The target is a nuclear transport factor 2 family protein from a Geodermatophilaceae bacterium: MSTPLDLIVAWHDAVRDRDLEAVAGLVHSDVEVGGPKGSGHGVDLIREWVQTSGIGLEIESFLQRGLTFVVGQEATWPDPDAAGGRTQPVAVASVFVVQGARISKILRFDEAEAALEAAGFRSTPN

The starting design is an 86-residue minibinder: QDDDDDPNSLYFIVKYKGVRVLLRLEYDLETGKIRFSYGFLNDDQGEIDDDEMTEEFMAKYKDKLIKAFKRFLKFYLRKDDDDDDF

Folding the sequences together gives this model.
């Protein structure tokens, strides 16, 4: 029995483990994927991004409204010049939306405020 | 099935003694106080005693998490209601 949170956690674990079959299997075939360059649709986009970037993601925290999550994460990337072969962790954030039994949206942001705004979680007048 | 979780909660996933712990900070709208609860992801408790976990978590994390949660409350619930004490 998988909750929406279980799907999101499993997706992060699949990225960490470079399990591209699981990365693809936990999302809808028409998943919306967004990053700094804009958004697109399709499981192949997220699979290719995970594969080519080499990104590692660790969940630190999240906020949830219904099936929408704003997830705070630590990201690392391959870096042959760094000790251990990876960058120091960088705090980033993402919006995840679950629909049915799969993730339907993954939008990446450099900081939590942008993710909160994109998800509609921020109600402060400023 | 309870996907109506309110926006009054901030969750953290922390690793404690090799196990992922889901910590929930929830703002109680009736009392104005912050409640703490925890659970284990995927029912994986490992060898952690619940009483030991609660005591260590409070000693290590409470003040930091309350500060983070008060920032969150100003962001999400309302403008400038005075902060509560617990």
């Amino acid at each position: 029995m998988s909750t929406p949170l279980d799907l999101i956690v499993a997706w992060h674990d699949a990225v960490r483990d470079r399990d591209l079959e699981a990365v693809a299997g936990l999302v809808h075939s028409d998943v919306e994927v967004g990053g700094p360059k804009g958004s697109g649709h399709g499981v192949d986009l997220i699979r290719e991004w995970v594969q080519t970037s080499g990104i590692g993601l660790e969940i630190e925290s999240f906020l949830q409204r219904g099936l929408t999550f704003v997830v705070g994460q630590e990201a690392t990337w391959p870096d042959p010049d760094a000790a251990g072969g990876r960058t120091q962790p960088v705090a980033v954030a993402s919006v995840f939306v679950v629909q049915g039994a799969r993730i339907s949206k993954i939008l990446r942001f450099d900081e939590a405020e942008a993710a909160l705004e994109a998800a509609g979680f921020r109600s402060t007048p400023n | 099935q309870d996907d109506d979780d309110d926006p009054n909660s901030l969750y953290f996933i922390v690793k404690y003694k090799g196990v992922r712990v889901l910590l929930r900070l929830e703002y109680d709208l009736e009392t104005g106080k912050i409640r703490f609860s925890y659970g284990f992801l995927n029912d994986d408790q490992g060898e952690i005693d619940d009483d030991e976990m609660t005591e260590e978590f409070m000693a290590k994390y409470k003040d930091k998490l309350i500060k983070a949660f008060k920032r969150f409350l100003k962001f999400y619930l309302r403008k400038d209601d005075d902060d509560d004490d617990f």

The binder's first strand pairs with a target strand around Phe62. Its helix rests against the target's Leu63, Leu116 and Phe121, while its second strand and a loop reach the target helix bearing Val9 and Asp13. All structures and outcomes here come from computation, not experiment.

## Mutant 1: Asp5, Asn8 and Tyr11

Is D5P+N8I+Y11L predicted to bind better, worse or the same as the starting design?

Result: Far better. Ile8 packs against the target's Arg65, where Asn8 had no steady contact. Pro5 only grazes the target, and Leu11 keeps tyrosine's packing and backbone hydrogen bond with target Phe62.

The pose also shifts. The binder's Ile13 loses its backbone bond to target Glu60, but its Ser9 and Arg24 now hydrogen-bond to target Gln64. Better pairing at this end of the strand may explain the gain, though no single mutation can take credit. This becomes the best design so far, the baseline for comparison until another replaces it.

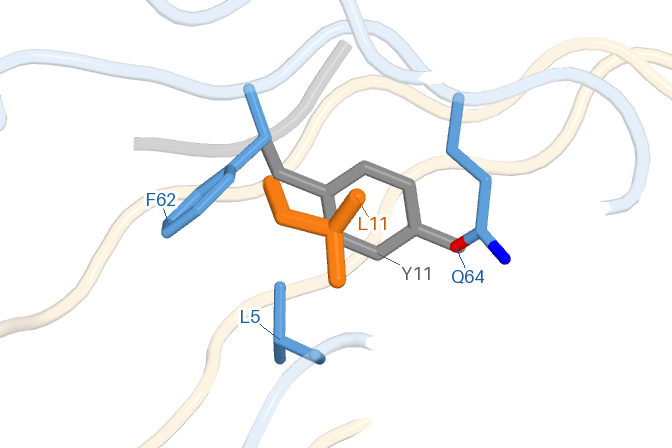
Y11L beside the target's Leu5, Phe62 and Gln64, with the old side chain gray, the new one orange and target residues blue. Only one of the repeated predictions is pictured each time, with dashes for its possible hydrogen bonds; only those that persist from model to model count as bonds in the text.

## Mutant 2: Asp3, Phe12 and Arg78

What is the predicted binding consequence of D3Y+F12Q+R78G?

Result: None. Position 3 still has no steady contact, and Gln12 lies against target Ser61 as phenylalanine did. Gly78 removes a positive charge near the target's Arg122, which might ease repulsion, but no net gain appears. The mutations are dropped.

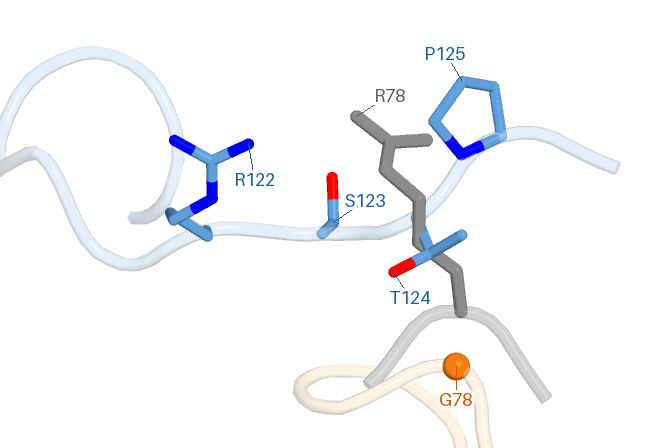
R78G near the target's Arg122, Ser123, Thr124 and Pro125.

## Mutant 3: Ser9, Phe72 and Phe75

What is the predicted verdict on S9Q+F72Y+F75I: tighter, looser or the same?

Result: Much looser. The mutant has no reliable pose, leaving only the old contacts to reason from. Ser9 pairs with the backbone of target Gln64, and both phenylalanines press on target Leu116. Adding a hydroxyl and swapping a ring for a branched chain may disturb that greasy patch.

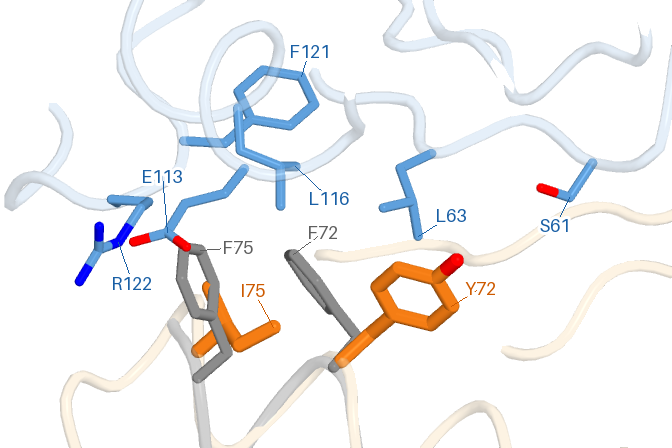
F75I and F72Y with the target's Leu63, Glu113, Leu116 and Arg122.

## Mutant 4: Asp6, Ile8 and Tyr76

Going by the prediction, would I regret ordering D6S+I8Q+Y76V?

Result: Probably; predicted binding gets much worse. All three original residues touch the target's Arg65, Ile8 by packing and Asp6 and Tyr76 with hydrogen bonds. Changing them together may loosen that hold, but the new pose is too uncertain to tell.

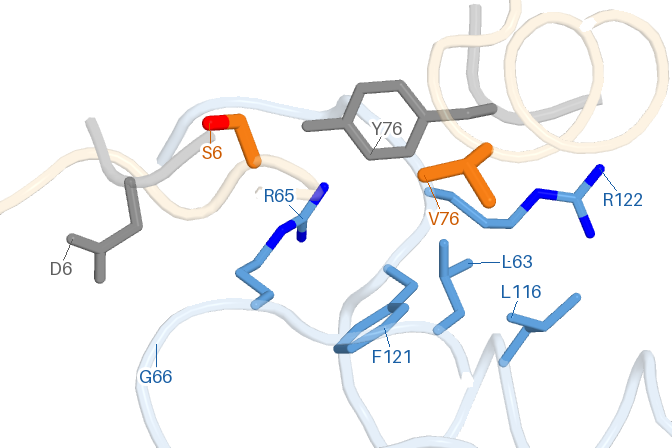
Y76V and D6S with the target's Arg65, Gly66, Phe121 and Arg122.

## Mutant 5: Phe12, Arg20 and Phe75

Does F12K+R20L+F75L make a better or a worse binder in the model?

Result: A much worse one. Lys12 gains a salt bridge to target Glu60, but Leu20 gives up arginine's bridge to target Asp13. Leu75 makes a backbone hydrogen bond with target Arg122 but lacks the ring's packing, and the binder's Leu41 and Asn42 lose touch with target Asp6. These scattered losses plausibly outweigh the new bonds.

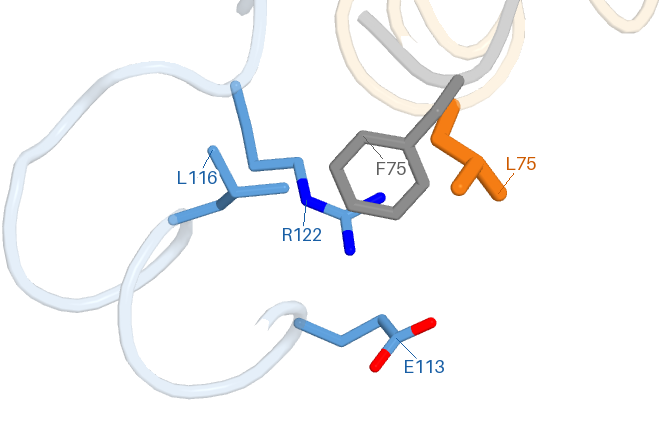
F75L beside the target's Glu113, Leu116 and Arg122.

## Mutant 6: Ile13, Asn42 and Phe72

What is I13M+N42D+F72M expected to do to binding?

Result: It weakens binding greatly. No trustworthy pose emerges. Flexible methionines replace residues that packed on the target's Phe62 and Leu63, and Asp42 puts a negative charge where asparagine touched target Asp6. Poorer packing or repulsion could be responsible.

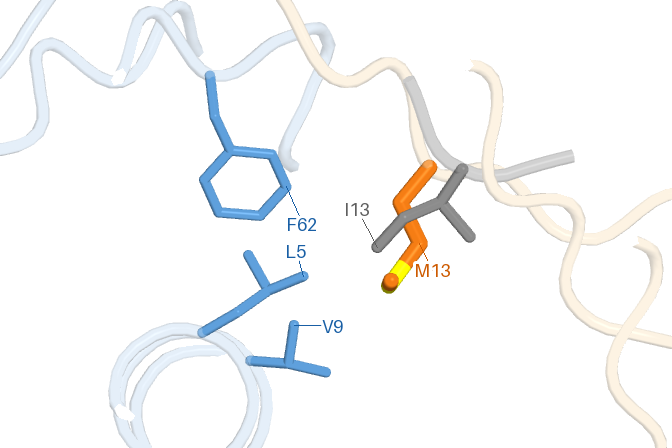
I13M near the target's Leu5, Val9 and Phe62.

## Mutant 7: Leu10, Phe72 and Phe75

Is L10F+F72V+F75L predicted to be better, worse or the same?

Result: Far worse. Leu10 and Phe72 both pack on target Leu63, and Phe75 joins Phe72 on target Leu116. The replacements are all hydrophobic, yet the model cannot place the binder with confidence, suggesting that shape matters here too.

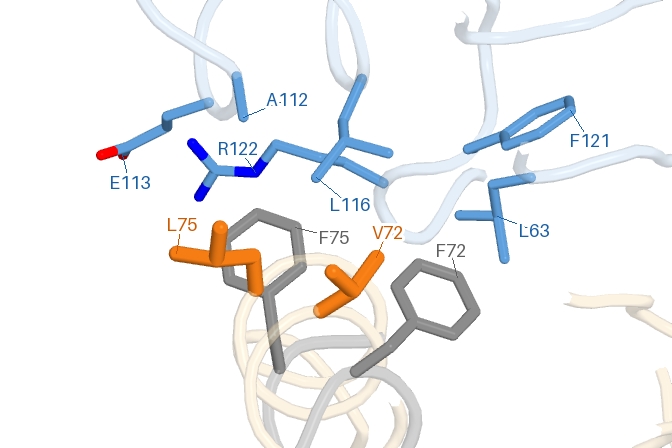
F75L and F72V with the target's Leu63, Glu113, Leu116 and Arg122.

## Mutant 8: Phe12

What is the computed effect of F12L on binding?

Result: None. Leucine rests on the target's small, polar Ser61 just as phenylalanine did, so the aromatic ring appears dispensable. With nothing gained, Phe12 stays.

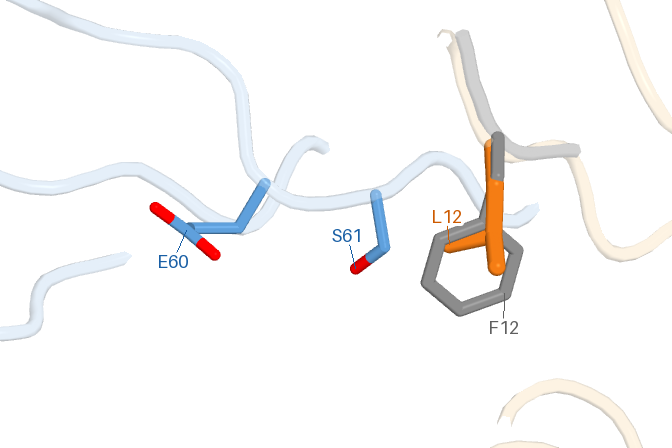
F12L beside the target's Glu60 and Ser61.

## Mutant 9: Leu41, Asn42 and Phe75

Is L41K+N42R+F75D modelled as tighter, looser or the same?

Result: Much looser. Positive charges near the target's Asp6 sound attractive, but Lys41 replaces a leucine that packs on target Val9. Asp75 brings a negative charge to where phenylalanine met target Leu116 and Glu113. Charge may suit these packing sites poorly, though there is no dependable pose to inspect.

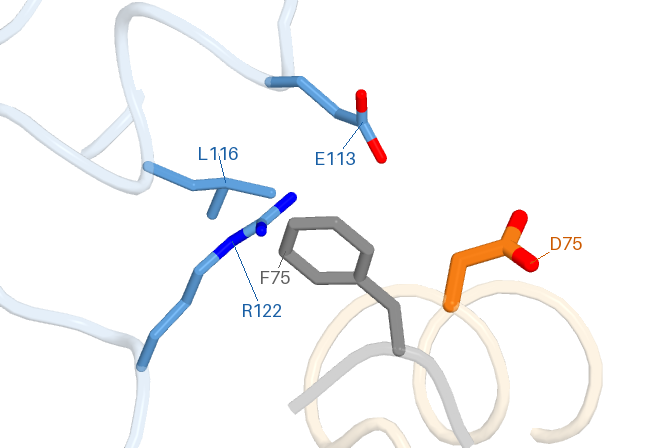
F75D near the target's Glu113, Leu116 and Arg122.

## Mutant 10: Leu41, Asn42 and Phe69

Does the model suggest I'd regret ordering L41I+N42Y+F69M?

Result: Probably; predicted binding falls sharply. The pose becomes uncertain. A branched isoleucine and a bulky tyrosine may fit badly where Leu41 and Asn42 met the target's Asp6 and Val9. Phe69 had no steady target contact, but changing it could affect the binder's own fold.

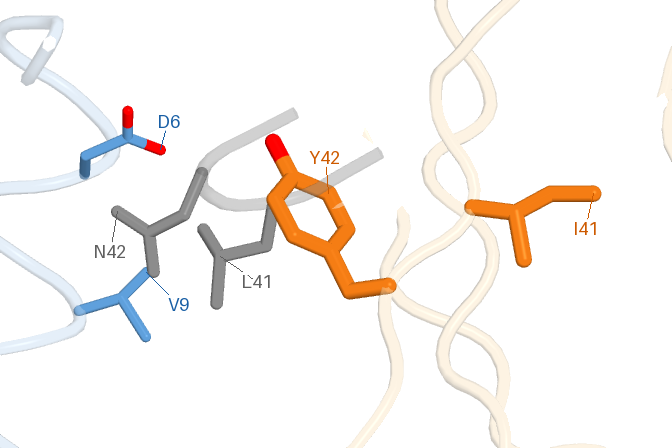
N42Y and L41I near the target's Asp6 and Val9, with the mutant laid onto the earlier design's pose.

## Mutant 11: Phe75

Is F75M expected to make a better or a worse binder?

Result: A better binder. Methionine keeps phenylalanine's packing on target Leu116 but loses its contacts with Glu113 and Arg122. The flexible chain may settle more comfortably, though the contacts alone do not explain the gain. This is now the best design so far.

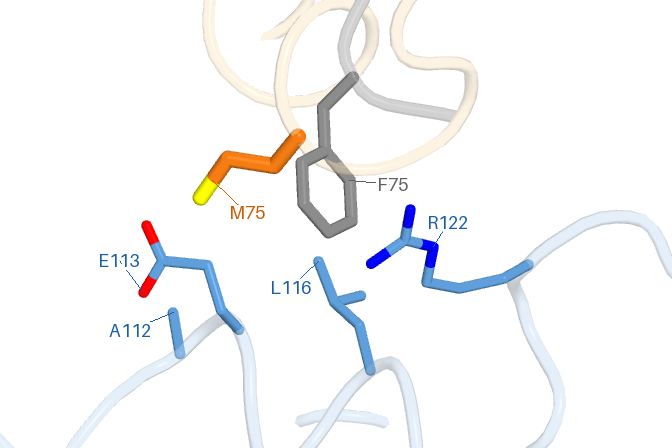
F75M with the target's Ala112, Glu113, Leu116 and Arg122.

## Mutant 12: Leu10, Arg24 and Tyr76

What does L10H+R24Q+Y76R do to predicted binding?

Result: It weakens it severely. Polar histidine replaces the leucine on target Leu63, and the shorter Gln24 may not reach target Gln64 as arginine did. Arg76 could be repelled by the target's Arg65 and Arg122, both former contacts of the tyrosine. With no convincing pose, these remain guesses.

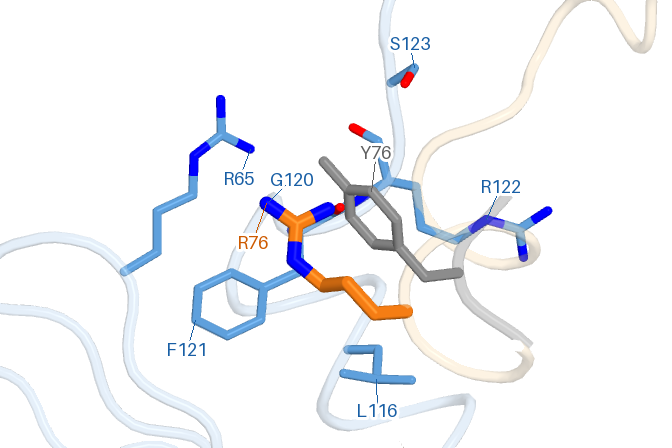
Y76R near the target's Arg65, Phe121 and Arg122, with the mutant laid onto the earlier design's pose.

## Mutant 13: Phe12, Leu41 and Met75

Is F12Q+L41F+M75Y computed to bind better, worse or the same?

Result: Far worse. The model finds no reliable placement. Gln12 was tolerated in mutant 2, so suspicion falls on the larger Phe41 near target Val9, or on Tyr75 bringing a hydroxyl toward target Leu116.

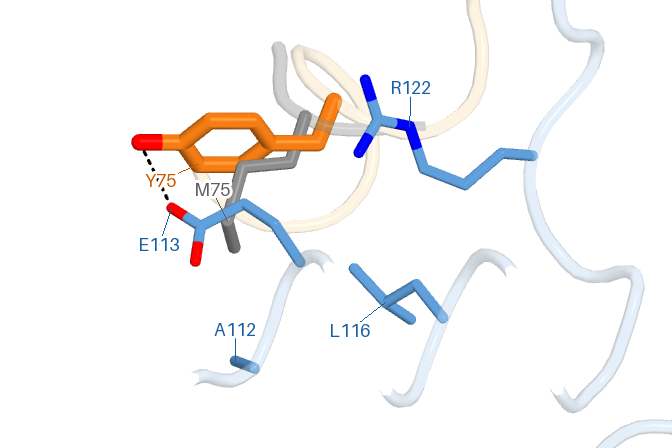
M75Y with the target's Ala112, Glu113, Leu116 and Arg122.

## Mutant 14: Asp3

What is the predicted consequence of D3Y alone?

Result: Decline. Neither aspartate nor tyrosine makes steady target contact from this loop, so the contacts offer no explanation. Asp3 stays.

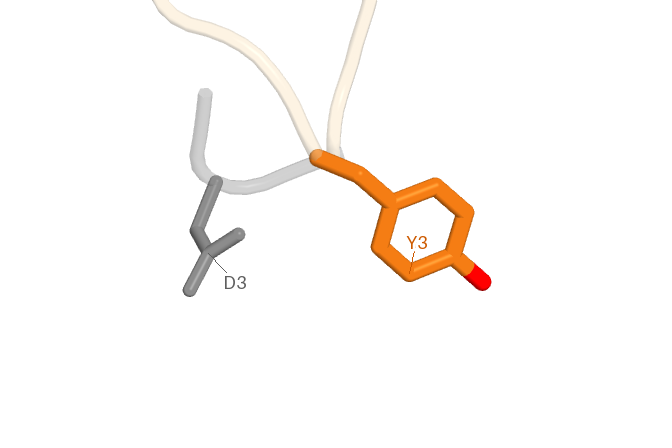
D3Y, with the old binder laid onto the new pose and no target residue close enough to draw.

## Mutant 15: Ala68, Met75 and Tyr76

What is the modelled verdict on A68K+M75F+Y76I: tighter, looser or the same?

Result: Tighter. Lys68 forms a salt bridge with target Glu60, where alanine had no steady contact. The restored Phe75 spreads beyond target Leu116 to Glu113, Glu117 and Arg122. Ile76 gives up tyrosine's hydrogen bond to target Arg65, but packs on Leu116 and Phe121 and pairs with the backbone of Ser123.

The binder's Phe69 also reaches target Leu63, suggesting a better-seated helix. Since methionine beat phenylalanine earlier, the preference at 75 may depend on its neighbors. All three mutations go into the new best design so far.

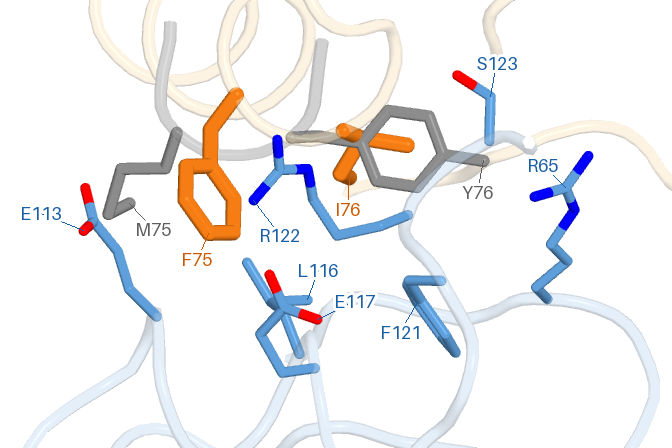
Y76I and M75F with the target's Glu113, Leu116, Phe121, Arg122 and Ser123.

## Mutant 16: Asp3, Phe12 and Leu41

On predicted binding, would I regret ordering D3Y+F12Q+L41F?

Result: Not really; it is about unchanged. Tyr3 has no steady contact, and Gln12 trades packing on target Ser61 for hydrogen bonds to Glu60. Phe41 keeps target Val9 and swaps Asp6 for Leu5, while the binder's Arg20 loses its salt bridge. Gains and losses may cancel, and the mutations are not kept. Tolerance of Gln12 and Phe41 here points toward Tyr75 in mutant 13, although the background differs.

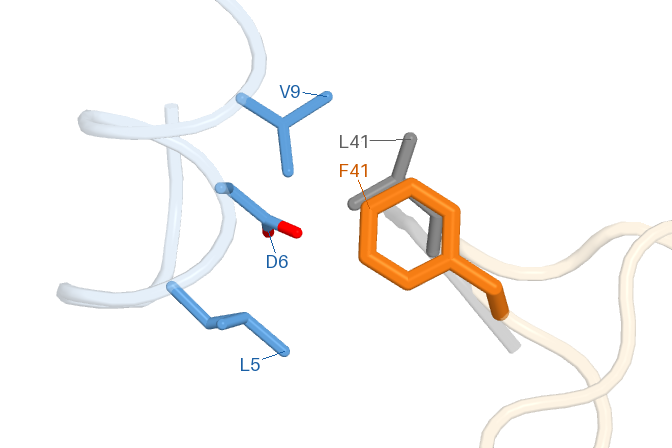
L41F beside the target's Leu5, Asp6 and Val9.

## What the predictions favor

The best design overall is mutant 15, predicted to bind far better than the start and with a confidently modelled interface. It carries D5P+N8I+Y11L+A68K+Y76I, with Phe75 restored: QDDDPDPISLLFIVKYKGVRVLLRLEYDLETGKIRFSYGFLNDDQGEIDDDEMTEEFMAKYKDKLIKKFKRFLKFILRKDDDDDDF

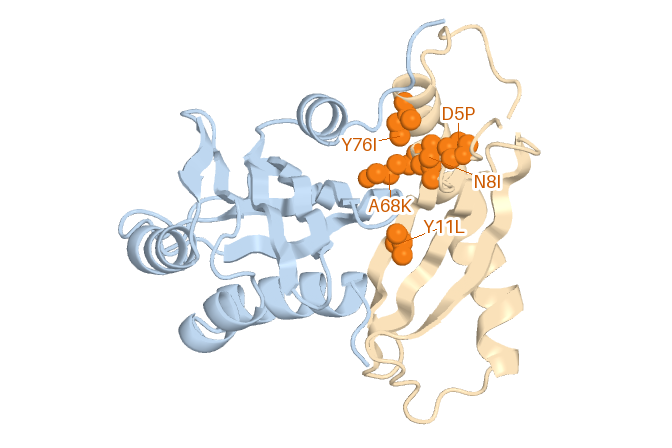
The final complex, with the target pale blue, the binder pale orange and side chains that differ from the start as orange spheres.

The predictions favor a binder strand whose Ser9 and Leu11 pair with the backbone of target Gln64 and Phe62. Hydrophobic side chains flank that pairing: Ile8 on target Arg65, Leu10 on Leu63, and Leu11 and Ile13 on Phe62. Position 12 is forgiving, accepting phenylalanine, leucine or glutamine.

The target's Leu63, Leu116 and Phe121 call for a well-fitted hydrophobic helix face, with phenylalanine at 72, phenylalanine or methionine at 75 depending on context, and isoleucine at 76 in the best combination. Around this core, the binder's Lys68 meets target Glu60, its Arg24 meets Gln64, and its Leu41 and Asn42 rest on the helix bearing Asp6 and Val9.

The predictions argue against replacing Phe72 or Asn42, and against putting charged side chains at 41, 75 or 76. Every such mutant fares far worse, though each carries other mutations too, so these cautions apply to combinations and are untested for single residues.